Biochemist: The target is chitooligosaccharide deacetylase from Hyphomicrobiales.

Target sequence: MGQWKRRLKRIAIGGGLEAAWLANAAGLMKEARGRVVIFTLHHVRPHIAQPFEPNQHLEITPEFLDAALRRLKQSGYRFVPLDAVPSLLADPQDDRLFAAFTLDDGYRNNLVHALPVFERHGAPFTVFITQGFAEGSHSIWWETLALLLGRENSIEFNFGRGRERLALDTPVRKWDAFDRLAEFIHRQDESRAISEVDALARRHGIEPVDITRELVMEPQELRELTASPLASLGAHTISHRALARLPHAEARIEMEISADYLESITGTRPRTIAFPYGTPEAATGREADLAAKLGFAIAVTTQPGFPTASLPTYMPRISLNGFYQKPRHVSALASGIPLKLLGK

Starting minibinder sequence: MSEKERQALIKELKRRFELYYEKAKEALKYIRENGDTEESDDVLIGHFQNMYLYYFLAKELVPPEEAKKLQDKVDEFLVLFDKSLEEINQ

Predicted starting complex, target first:
């Protein structure tokens, strides 16, 4: 029953995407379309159904990615590297449609499954790399929780008022626990909260960094990926923390050192960065200014929208969400009509 | 599109909105009386999504006062839905 609260939003968005697709097909609301669109992806892999899938929204299949690229090409989109976006936006005379593709977190399935699809379509793409994930030194808390809460029937955790036992014997209770632990991470010192979640996982025989090392590309794989002329790397900080919640000096280190790290691996310093979580609460104008001062040509958020020339270090993106994997959904998202209908 | 065509489209969109509004209510009533299953949940989700589809299209074509009436009906269903969840949980 707790799943119905999550389903309400998905149902409304689904209806909005279908309405947007029909409106677009009928030639309505053409002014909603952005000339340039930047897409956000995370996992690209075959789907394996599981009883508890808290991260399903972060996953699309290789078949859907292929269909999405085909649909966009048929709609007249030219595929461009992320680095080209500022120049394209600066040319007001250019009426052509452009799409850029970005993938967050550096998942190995981007090399194994996404790269072959992008190569088949000649589509440039950028993978944003979190240094601590690539080094296998930092946990991915939402992946750790997916395994832990999916596997266990109970846990004990101290949310700040002493140890509390949580039953996990139903999907509803697993979801409630996920939400409470995620909120604990977002309301506390993030490093400390993640350390406490990692300790919880270890008490259940789960080593969080082993999950990271299984899921995320290591440095040699990053070199393999960038051997393709279509693939570029961008920075995604050291620790994947909400930068706006950090002191200015620490936020600077997170951005600057992660760029240095990628340069040490590939020989090329990234000119692009994605802000972890990408929400207004996690990345503000301070981070946009800092990205510009550090020499990044582009910084991206997760706010839905189309980029403009005026703010290259705070560009919105359009997510290819795992709950909406039909080619018509891609057409609808690219049309901009969902942003009008859903009030975003 | 001619004004006559536009008015016919609005009429049809409102008719479809009302159809799926009623189907969603019926599906929700069935679940309250019989408990939920994967099949009955899928039926409710489908009708509810279609209700939103026609709401979103219709609200863009009608005057603001009519759009508000459509929104009020959606909000009314959401209240019924929340109330039904409480009954199903207990």
């Amino acid at each position: 029953m707790g799943q119905w609260k999550r389903r309400l939003k998905r149902i409304a968005i689904g209806g909005g995407l279908e309405a947007a697709w029909l409106a677009n097909a009928a030639g309505l609301m053409k002014e909603a379309r952005g000339r340039v669109v930047i897409f956000t992806l995370h996992h690209v892999r075959p789907h394996i159904a599981q009883p508890f899938e808290p991260n399903q929204h972060l996953e699309i299949t290789p078949e859907f990615l292929d269909a999405a690229l085909r649909r966009l090409k048929q709609s007249g989109y030219r595929f461009v590297p992320l680095d080209a976006v500022p120049s394209l936006l600066a040319d007001p005379q250019d009426d052509r449609l452009f799409a850029a593709f970005t993938l967050d977190d550096g998942y190995r399935n981007n090399l194994v499954h996404a790269l072959p699809v992008f190569e088949r379509h000649g589509a440039p793409f950028t993978v944003f790399i979190t240094q601590g994930f690539a080094e296998g030194s930092h946990s991915i808390w939402w992946e750790t929780l997916a395994l832990l809460l999916g596997r266990e029937n109970s846990i004990e955790f101290n949310f700040g008022r002493g140890r509390e036992r949580l039953a996990l014997d139903t999907p509803v209770r697993k979801w409630d626990a996920f939400d409470r632990l995620a909120e604990f991470i977002h309301r506390q010192d993030e490093s400390r909260a993640i350390s406490e979640v990692d300790a919880l996982a270890r008490r259940h025989g789960i080593e969080p960094v082993d999950i990271t090392r299984e899921l995320v590309m290591e440095p040699q794989e990053l070199r393999e990926l960038t051997a393709s002329p279509l693939a570029s790397l961008g920075a995604h900080t050291i620790s994947h923390r909400a930068l706006a919640r950090l002191p200015h000096a620490e936020a600077r280190i997170e951005m600057e050192i992660s760029a240095d790290y990628l340069e040490s691996i590939t020989g090329t310093r990234p000119r692009t960065i994605a802000f972890p979580y990408g929400t207004p609460e996690a990345a503000t104008g301070r981070e946009a200014d800092l990205a510009a001062k550090l020499g990044f040509a582009i910084a991206v958020t997760t706010q839905p929208g189309f980029p403009t020339a005026s703010l290259p270090t705070y560009m919105p993106r359009i997510s290819l969400n795992g709950f909406y994997q039909k080619p018509r959904h891609v057409s609808a998202l690219a049309s901009g009509i969902p942003l009008k209908l859903l009030g975003k | 599109m001619s004004e006559k065509e536009r008015q016919a489209l609005i009429k049809e969109l409102k008719r479809r909105f009302e159809l799926y509004y009623e189907k969603a209510k019926e599906a929700l009533k069935y679940i309250r009386e019989n408990g939920d299953t994967e099949e009955s949940d899928d039926v409710l989700i489908g009708h509810f999504q279609n209700m939103y589809l026609y709401y979103f299209l219709a609200k863009e074509l009608v005057p603001p006062e009519e759009a508000k009436k459509l929104q009020d009906k959606v909000d009314e269903f959401l209240v019924l839905f929340d109330k039904s969840l409480e009954e199903i949980n207990q």

Structural biologist: All structures and binding effects here are model predictions, so experiments might show something different.

Biochemist: What happens with isoleucine in place of Phe48, in the binder's second helix?

Structural biologist: Predicted affinity falls. Phe48 rests against the target's Leu8 and Ile11, whereas the variant cannot be placed reliably on the target. With its present neighbours, the smaller side chain may cover that hydrophobic patch too sparsely. The starting design remains the parent sequence.

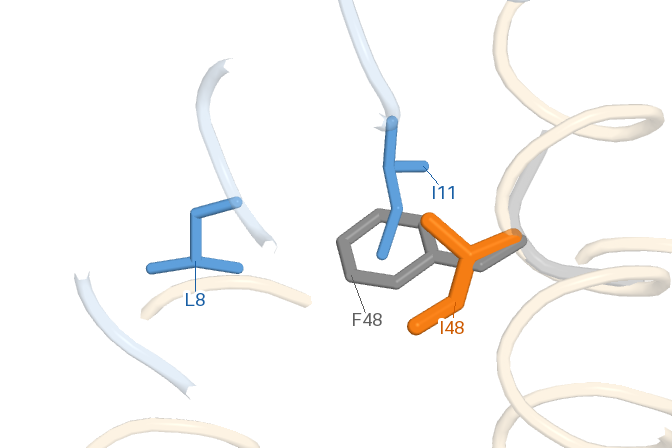
Isoleucine (orange) in place of Phe48 (gray), overlaid on the parent's pose, with target Leu8 and Ile11 in blue. Each close-up shows one of several predicted models, with close polar atoms joined by dashes; the text goes by what most predictions agree on, which may be fewer bonds.

Biochemist: How about glutamine in place of Ile45 in the second helix, with tryptophan in place of Ile88 in the third?

Structural biologist: That variant ranks far worse, and its binding position is uncertain. Ile45 contacts the target's Trp4 and Ile11, while Ile88 has no consistent partner. A polar amide probably suits those nonpolar residues poorly, but the bulky tryptophan could also be responsible. Neither is kept.

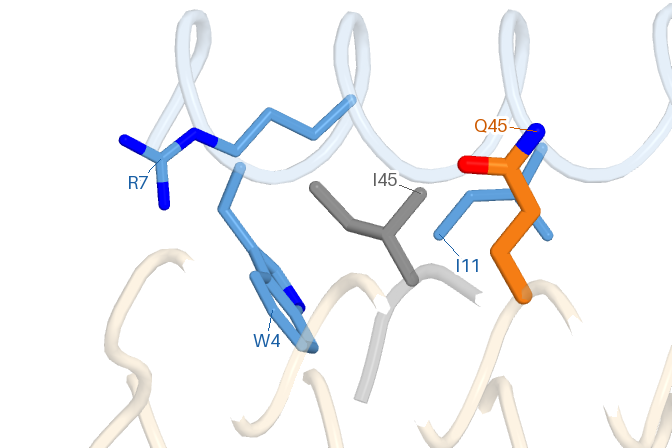
Glutamine in place of Ile45, with target Trp4, Arg7 and Ile11.

Biochemist: And valine in place of Phe56, further along the second helix?

Structural biologist: It is predicted to impair binding severely, so Phe56 stays. The ring lies over the target's Gly15 and Gly16 and reaches Leu341 and Leu342. Glycines leave the backbone exposed for a broad side chain to settle against. Valine is probably too short to span this surface, and no dependable arrangement emerges for it.

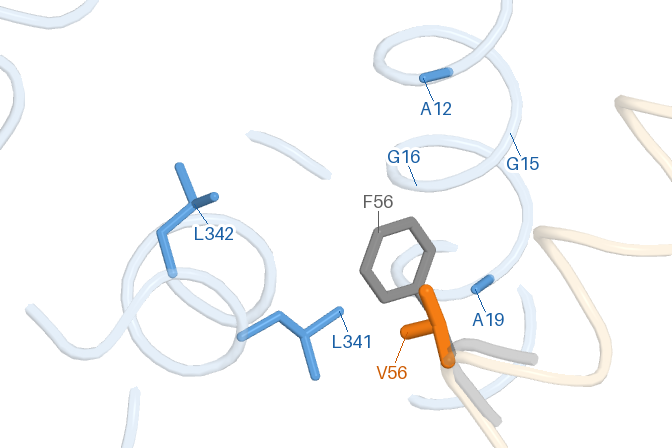
Valine in place of Phe56, with target Gly15, Gly16, Leu341 and Leu342.

Biochemist: What does isoleucine in place of Gln49 do, in the middle of that helix?

Structural biologist: Predicted affinity falls sharply, and the parent sequence stands. Gln49 sits against the target's Gly14. Isoleucine branches close to the backbone and may fit there less easily than flexible glutamine, though the variant's placement is too uncertain to confirm that.

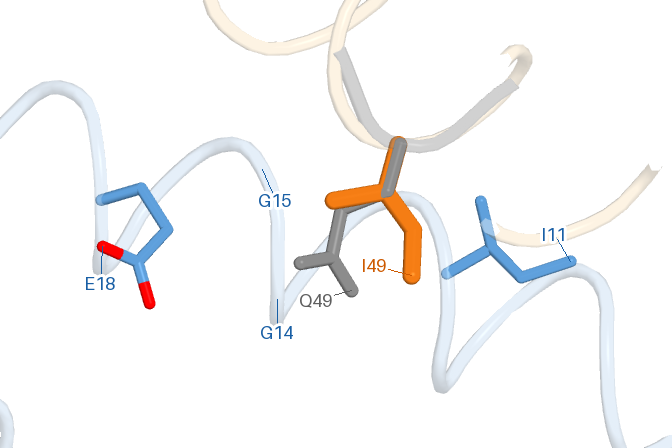
Isoleucine in place of Gln49, overlaid on the parent's pose, with target Ile11, Gly14, Gly15 and Glu18.

Biochemist: What about phenylalanine in place of Ile45?

Structural biologist: Predicted affinity rises, and this variant becomes the parent sequence. The ring keeps the contacts with target Trp4 and Ile11 and adds Arg7 and Leu8, which suggests fuller coverage of that helix face. Elsewhere, binder Ile31 now meets target Trp4, and binder Leu85 meets target Lys5. The salt bridge to Arg7 passes from the binder's Asp41 to its Asp42.

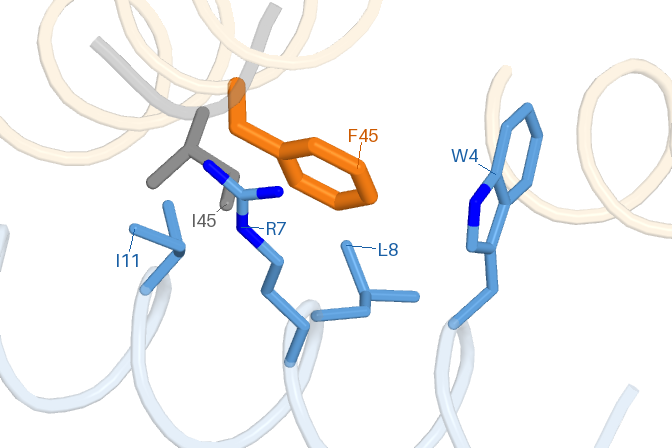
Phenylalanine in place of Ile45, with target Trp4, Arg7, Leu8 and Ile11.

Biochemist: Suppose there is aspartate in place of Gln49, plus isoleucine in place of Leu85 in the third helix?

Structural biologist: The pair ranks worse and is dropped. Gln49 now touches target Ile11 and Gly14, but the shorter aspartate reaches only Ile11. Ile85 retains target Trp4 and Lys5 and adds Met1. Other contacts come and go, with binder Leu53 losing target Leu22. Reduced reach at position 49 is a plausible cause, though the two effects cannot be separated.

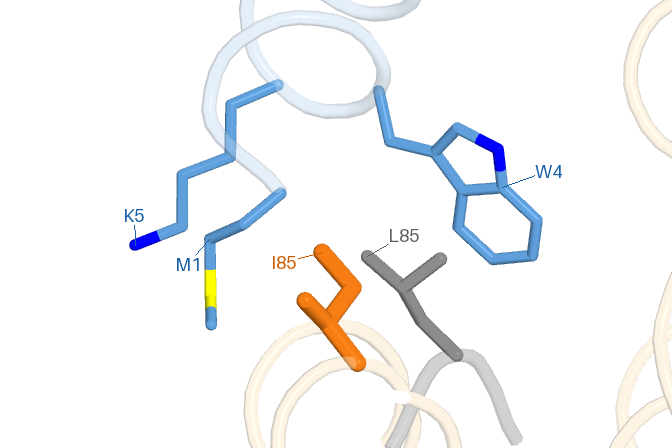
Isoleucine in place of Leu85, with target Met1, Trp4 and Lys5.

Biochemist: How does glutamine in place of Glu60 fare, late in the second helix?

Structural biologist: It ranks far worse, with no trustworthy bound structure, so Glu60 stays. The glutamate lies against target Leu341, and glutamine is nearly the same shape without the charge. The charge may therefore matter, but that contact does not explain why.

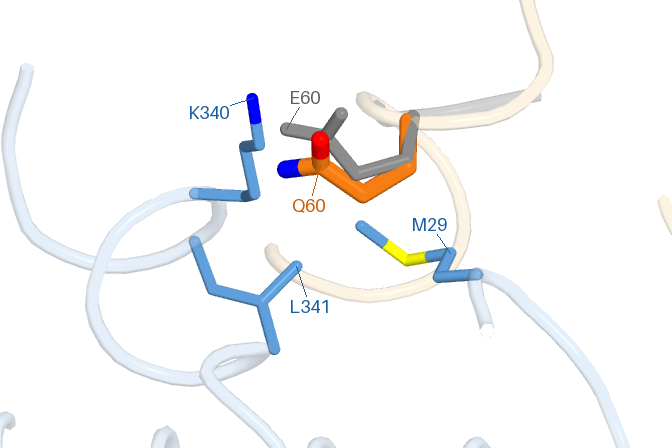
Glutamine in place of Glu60, overlaid on the parent's pose, with target Met29, Lys340 and Leu341.

Biochemist: And tyrosine in place of Phe81, in the third helix?

Structural biologist: Predicted affinity is about unchanged. Either ring contacts target Trp4 and Leu8, so the hydroxyl seems tolerated. The salt bridge to target Arg7 returns to binder Asp41, while binder Ile31 and Asp41 lose touch with Trp4. The parent sequence keeps Phe81.

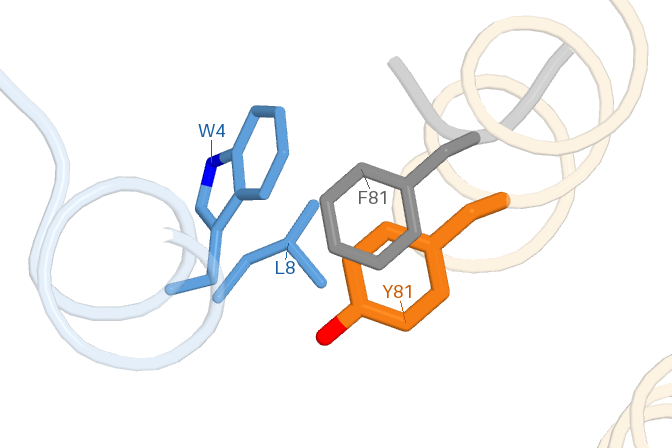
Tyrosine in place of Phe81, with target Trp4 and Leu8.

Biochemist: What follows from alanine in place of Ile31 in the first helix, with phenylalanine in place of Leu78 in the third?

Structural biologist: Together they are predicted to impair binding greatly, and both are discarded. Ile31 touches target Trp4 and Leu78 touches target Leu8, but the variant has no well-defined seat. Alanine may remove support around Trp4, or the new ring may crowd Leu8.

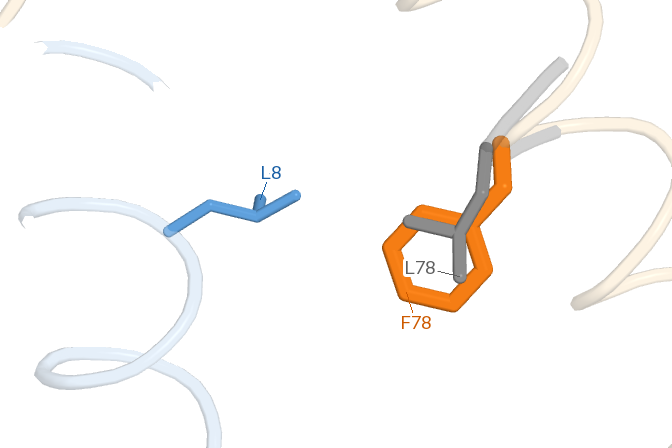
Phenylalanine in place of Leu78, with target Leu8.

Biochemist: What about phenylalanine in place of Leu44 and isoleucine in place of Phe48, a turn apart in the second helix?

Structural biologist: Predicted affinity rises substantially, and both enter the parent sequence. Phe44 contacts target Trp4, as leucine does, but offers it an aromatic face. Ile48 reaches target Leu8 and Ile11, where Phe48 in the outgoing parent reaches only Leu8. Binder Glu60 also picks up target Met29.

Isoleucine at 48 ranks worse in the starting design, so context appears to matter. With rings at 44 and 45, a smaller neighbour may fit well, or Phe44 may outweigh a cost at 48. Neither replacement can take the credit alone.

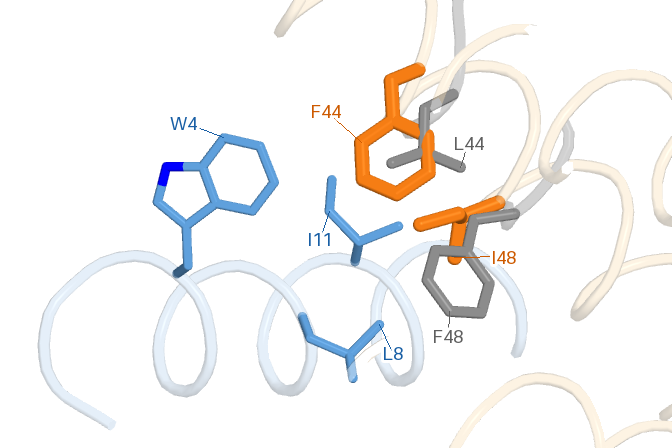
Phenylalanine in place of Leu44 and isoleucine in place of Phe48, with target Trp4, Leu8 and Ile11.

Biochemist: What does glutamate in place of Asp41 do, early in that helix?

Structural biologist: It is predicted to improve binding and is carried forward. Asp41 simply rests against target Trp4. Glu41 keeps that contact, adds a hydrogen bond to Trp4 and forms a salt bridge with target Arg7. The extra methylene probably brings the carboxylate within reach. Two contacts lapse: binder Asp36 with Trp4, and the hydrogen bond from binder Lys59 to the backbone of target Leu341.

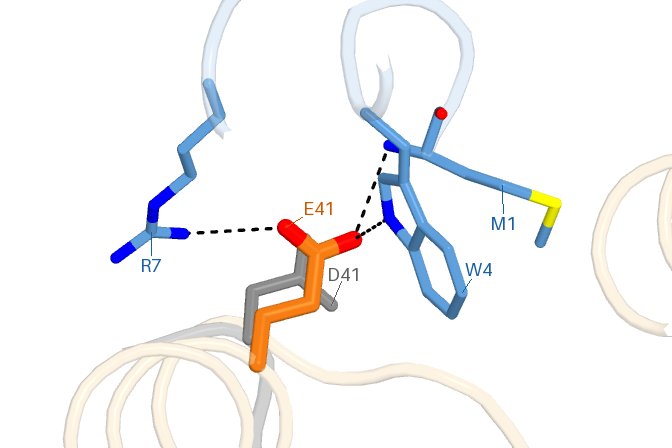
Glutamate in place of Asp41, with target Met1, Trp4 and Arg7.

Biochemist: And alanine in place of Asp82, in the third helix?

Structural biologist: This variant ranks worse, so Asp82 is retained. Aspartate only grazes target Lys5, and alanine makes no lasting contact, although binder Lys59 regains its hydrogen bond. Opposite charges attract without close packing, so losing the acid near Lys5 could account for the result.

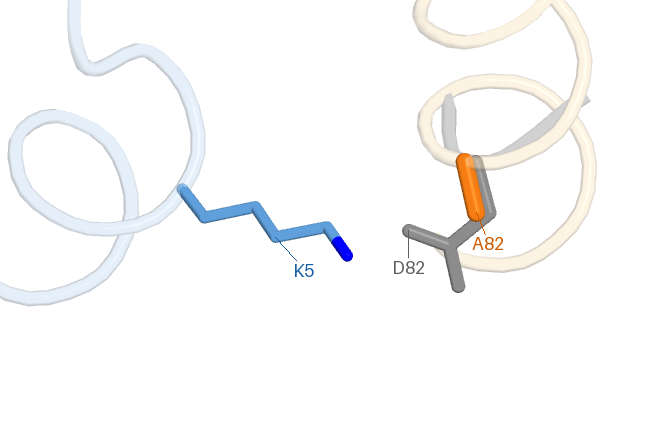
Alanine in place of Asp82, with target Lys5.

Biochemist: How about methionine in place of Tyr52 in the second helix, with phenylalanine in place of Asn89 in the third?

Structural biologist: Predicted affinity falls steeply, and neither is adopted. Met52 preserves the contact with target Ala12, and Phe89 lies against target Met1 and Trp4, where asparagine only brushes Met1. However, binder Asp36 and Ile88 lose Met1, and binder Phe56 loses target Gly15. The replacements may disturb their neighbours, but the contacts do not readily explain so large a fall.

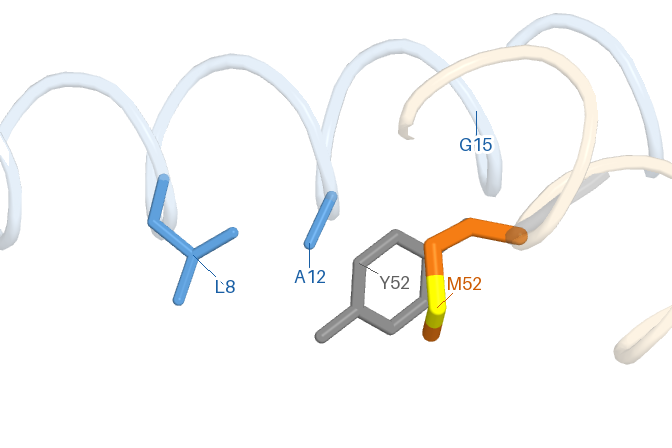
Methionine in place of Tyr52, with target Leu8, Ala12 and Gly15.

Biochemist: What happens with tyrosine in place of Phe56?

Structural biologist: It ranks about level with the parent sequence, which keeps Phe56. Both rings cover target Gly15, Gly16, Leu341 and Leu342. Set beside the valine variant, this suggests that the position needs a broad aromatic surface and gains little from a hydroxyl.

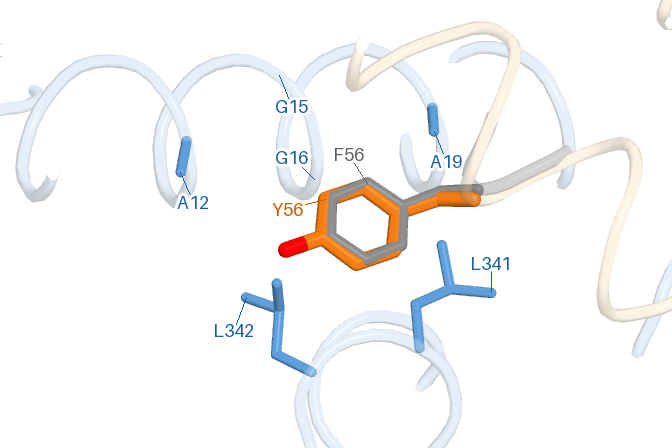
Tyrosine in place of Phe56, with target Gly15, Gly16, Leu341 and Leu342.

Biochemist: And proline in place of Asp36, in a binder loop, with serine in place of Gln49?

Structural biologist: The combination is predicted to impair binding and is set aside. Proline gives up aspartate's contact with target Met1, and serine keeps target Ile11 but loses Gly14. Binder Lys59 recovers its hydrogen bond, while binder Leu53 parts from target Leu22. The Gly14 and Leu22 losses echo the Asp49 variant, hinting that length matters at 49, though neither variant isolates it.

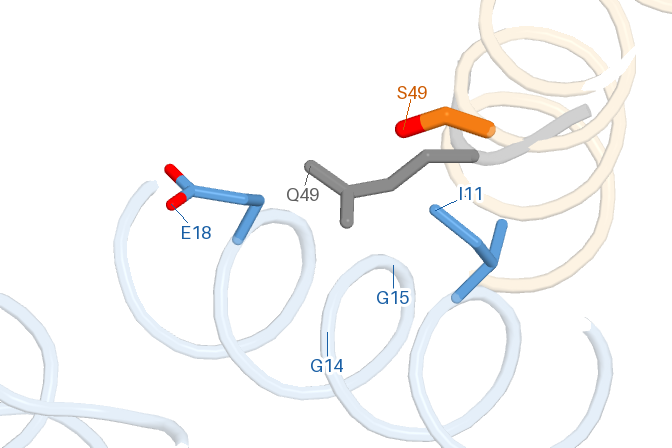
Serine in place of Gln49, with target Ile11, Gly14, Gly15 and Glu18.

Biochemist: What about serine in place of Leu78?

Structural biologist: Predicted affinity falls, so Leu78 stays. Leucine makes only glancing contact with target Leu8, serine makes none that persists, and binder Asp36 and Ile88 both lose target Met1. Leucine favors a helix more than serine does, so it may help by steadying the binder's own structure.

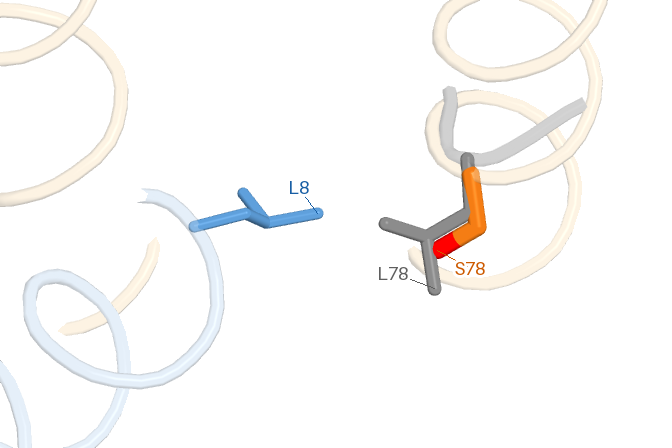
Serine in place of Leu78, with target Leu8.

Biochemist: Which design ranks best overall?

Structural biologist: The one carrying Glu41, Phe44, Phe45 and Ile48. It ranks far better than the start, and its interface is predicted with confidence.

Its sequence is: MSEKERQALIKELKRRFELYYEKAKEALKYIRENGDTEESEDVFFGHIQNMYLYYFLAKELVPPEEAKKLQDKVDEFLVLFDKSLEEINQ

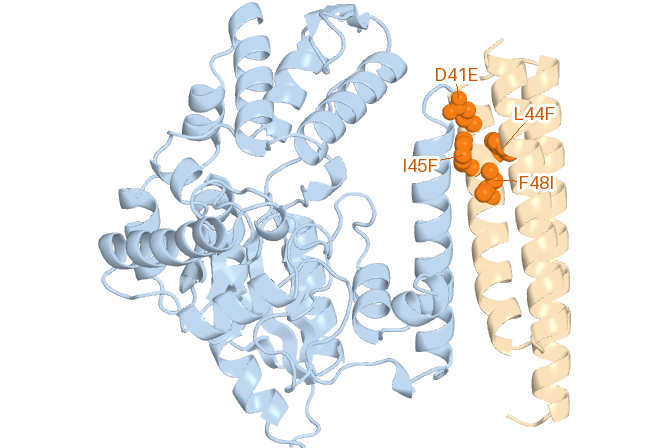
The whole final complex, with the target pale blue, the binder pale orange and the side chains that differ from the start as orange spheres.

Biochemist: So what does this target want from a binder?

Structural biologist: The predictions favor thorough hydrophobic coverage of the target's Trp4, Leu8 and Ile11. On the binder, that means phenylalanine at 45, Phe44 paired with Ile48, and an aromatic ring at 81. Beside that patch, they favor acids facing target Arg7, with Asp42 joined by the longer glutamate at 41.

Further along, they favor phenylalanine or tyrosine at binder position 56, spanning the target's Gly15, Gly16, Leu341 and Leu342, and glutamine at 49 against target Gly14. Binder Tyr52, Leu53 and Leu57 continue the packing along the target helix.

They disfavor a small side chain at 56, isoleucine or probably shorter residues at 49, and isoleucine at 48 without the neighbouring rings. They also argue against neutralizing Glu60 or Asp82 and against serine at 78, even though those binder positions touch little of the target.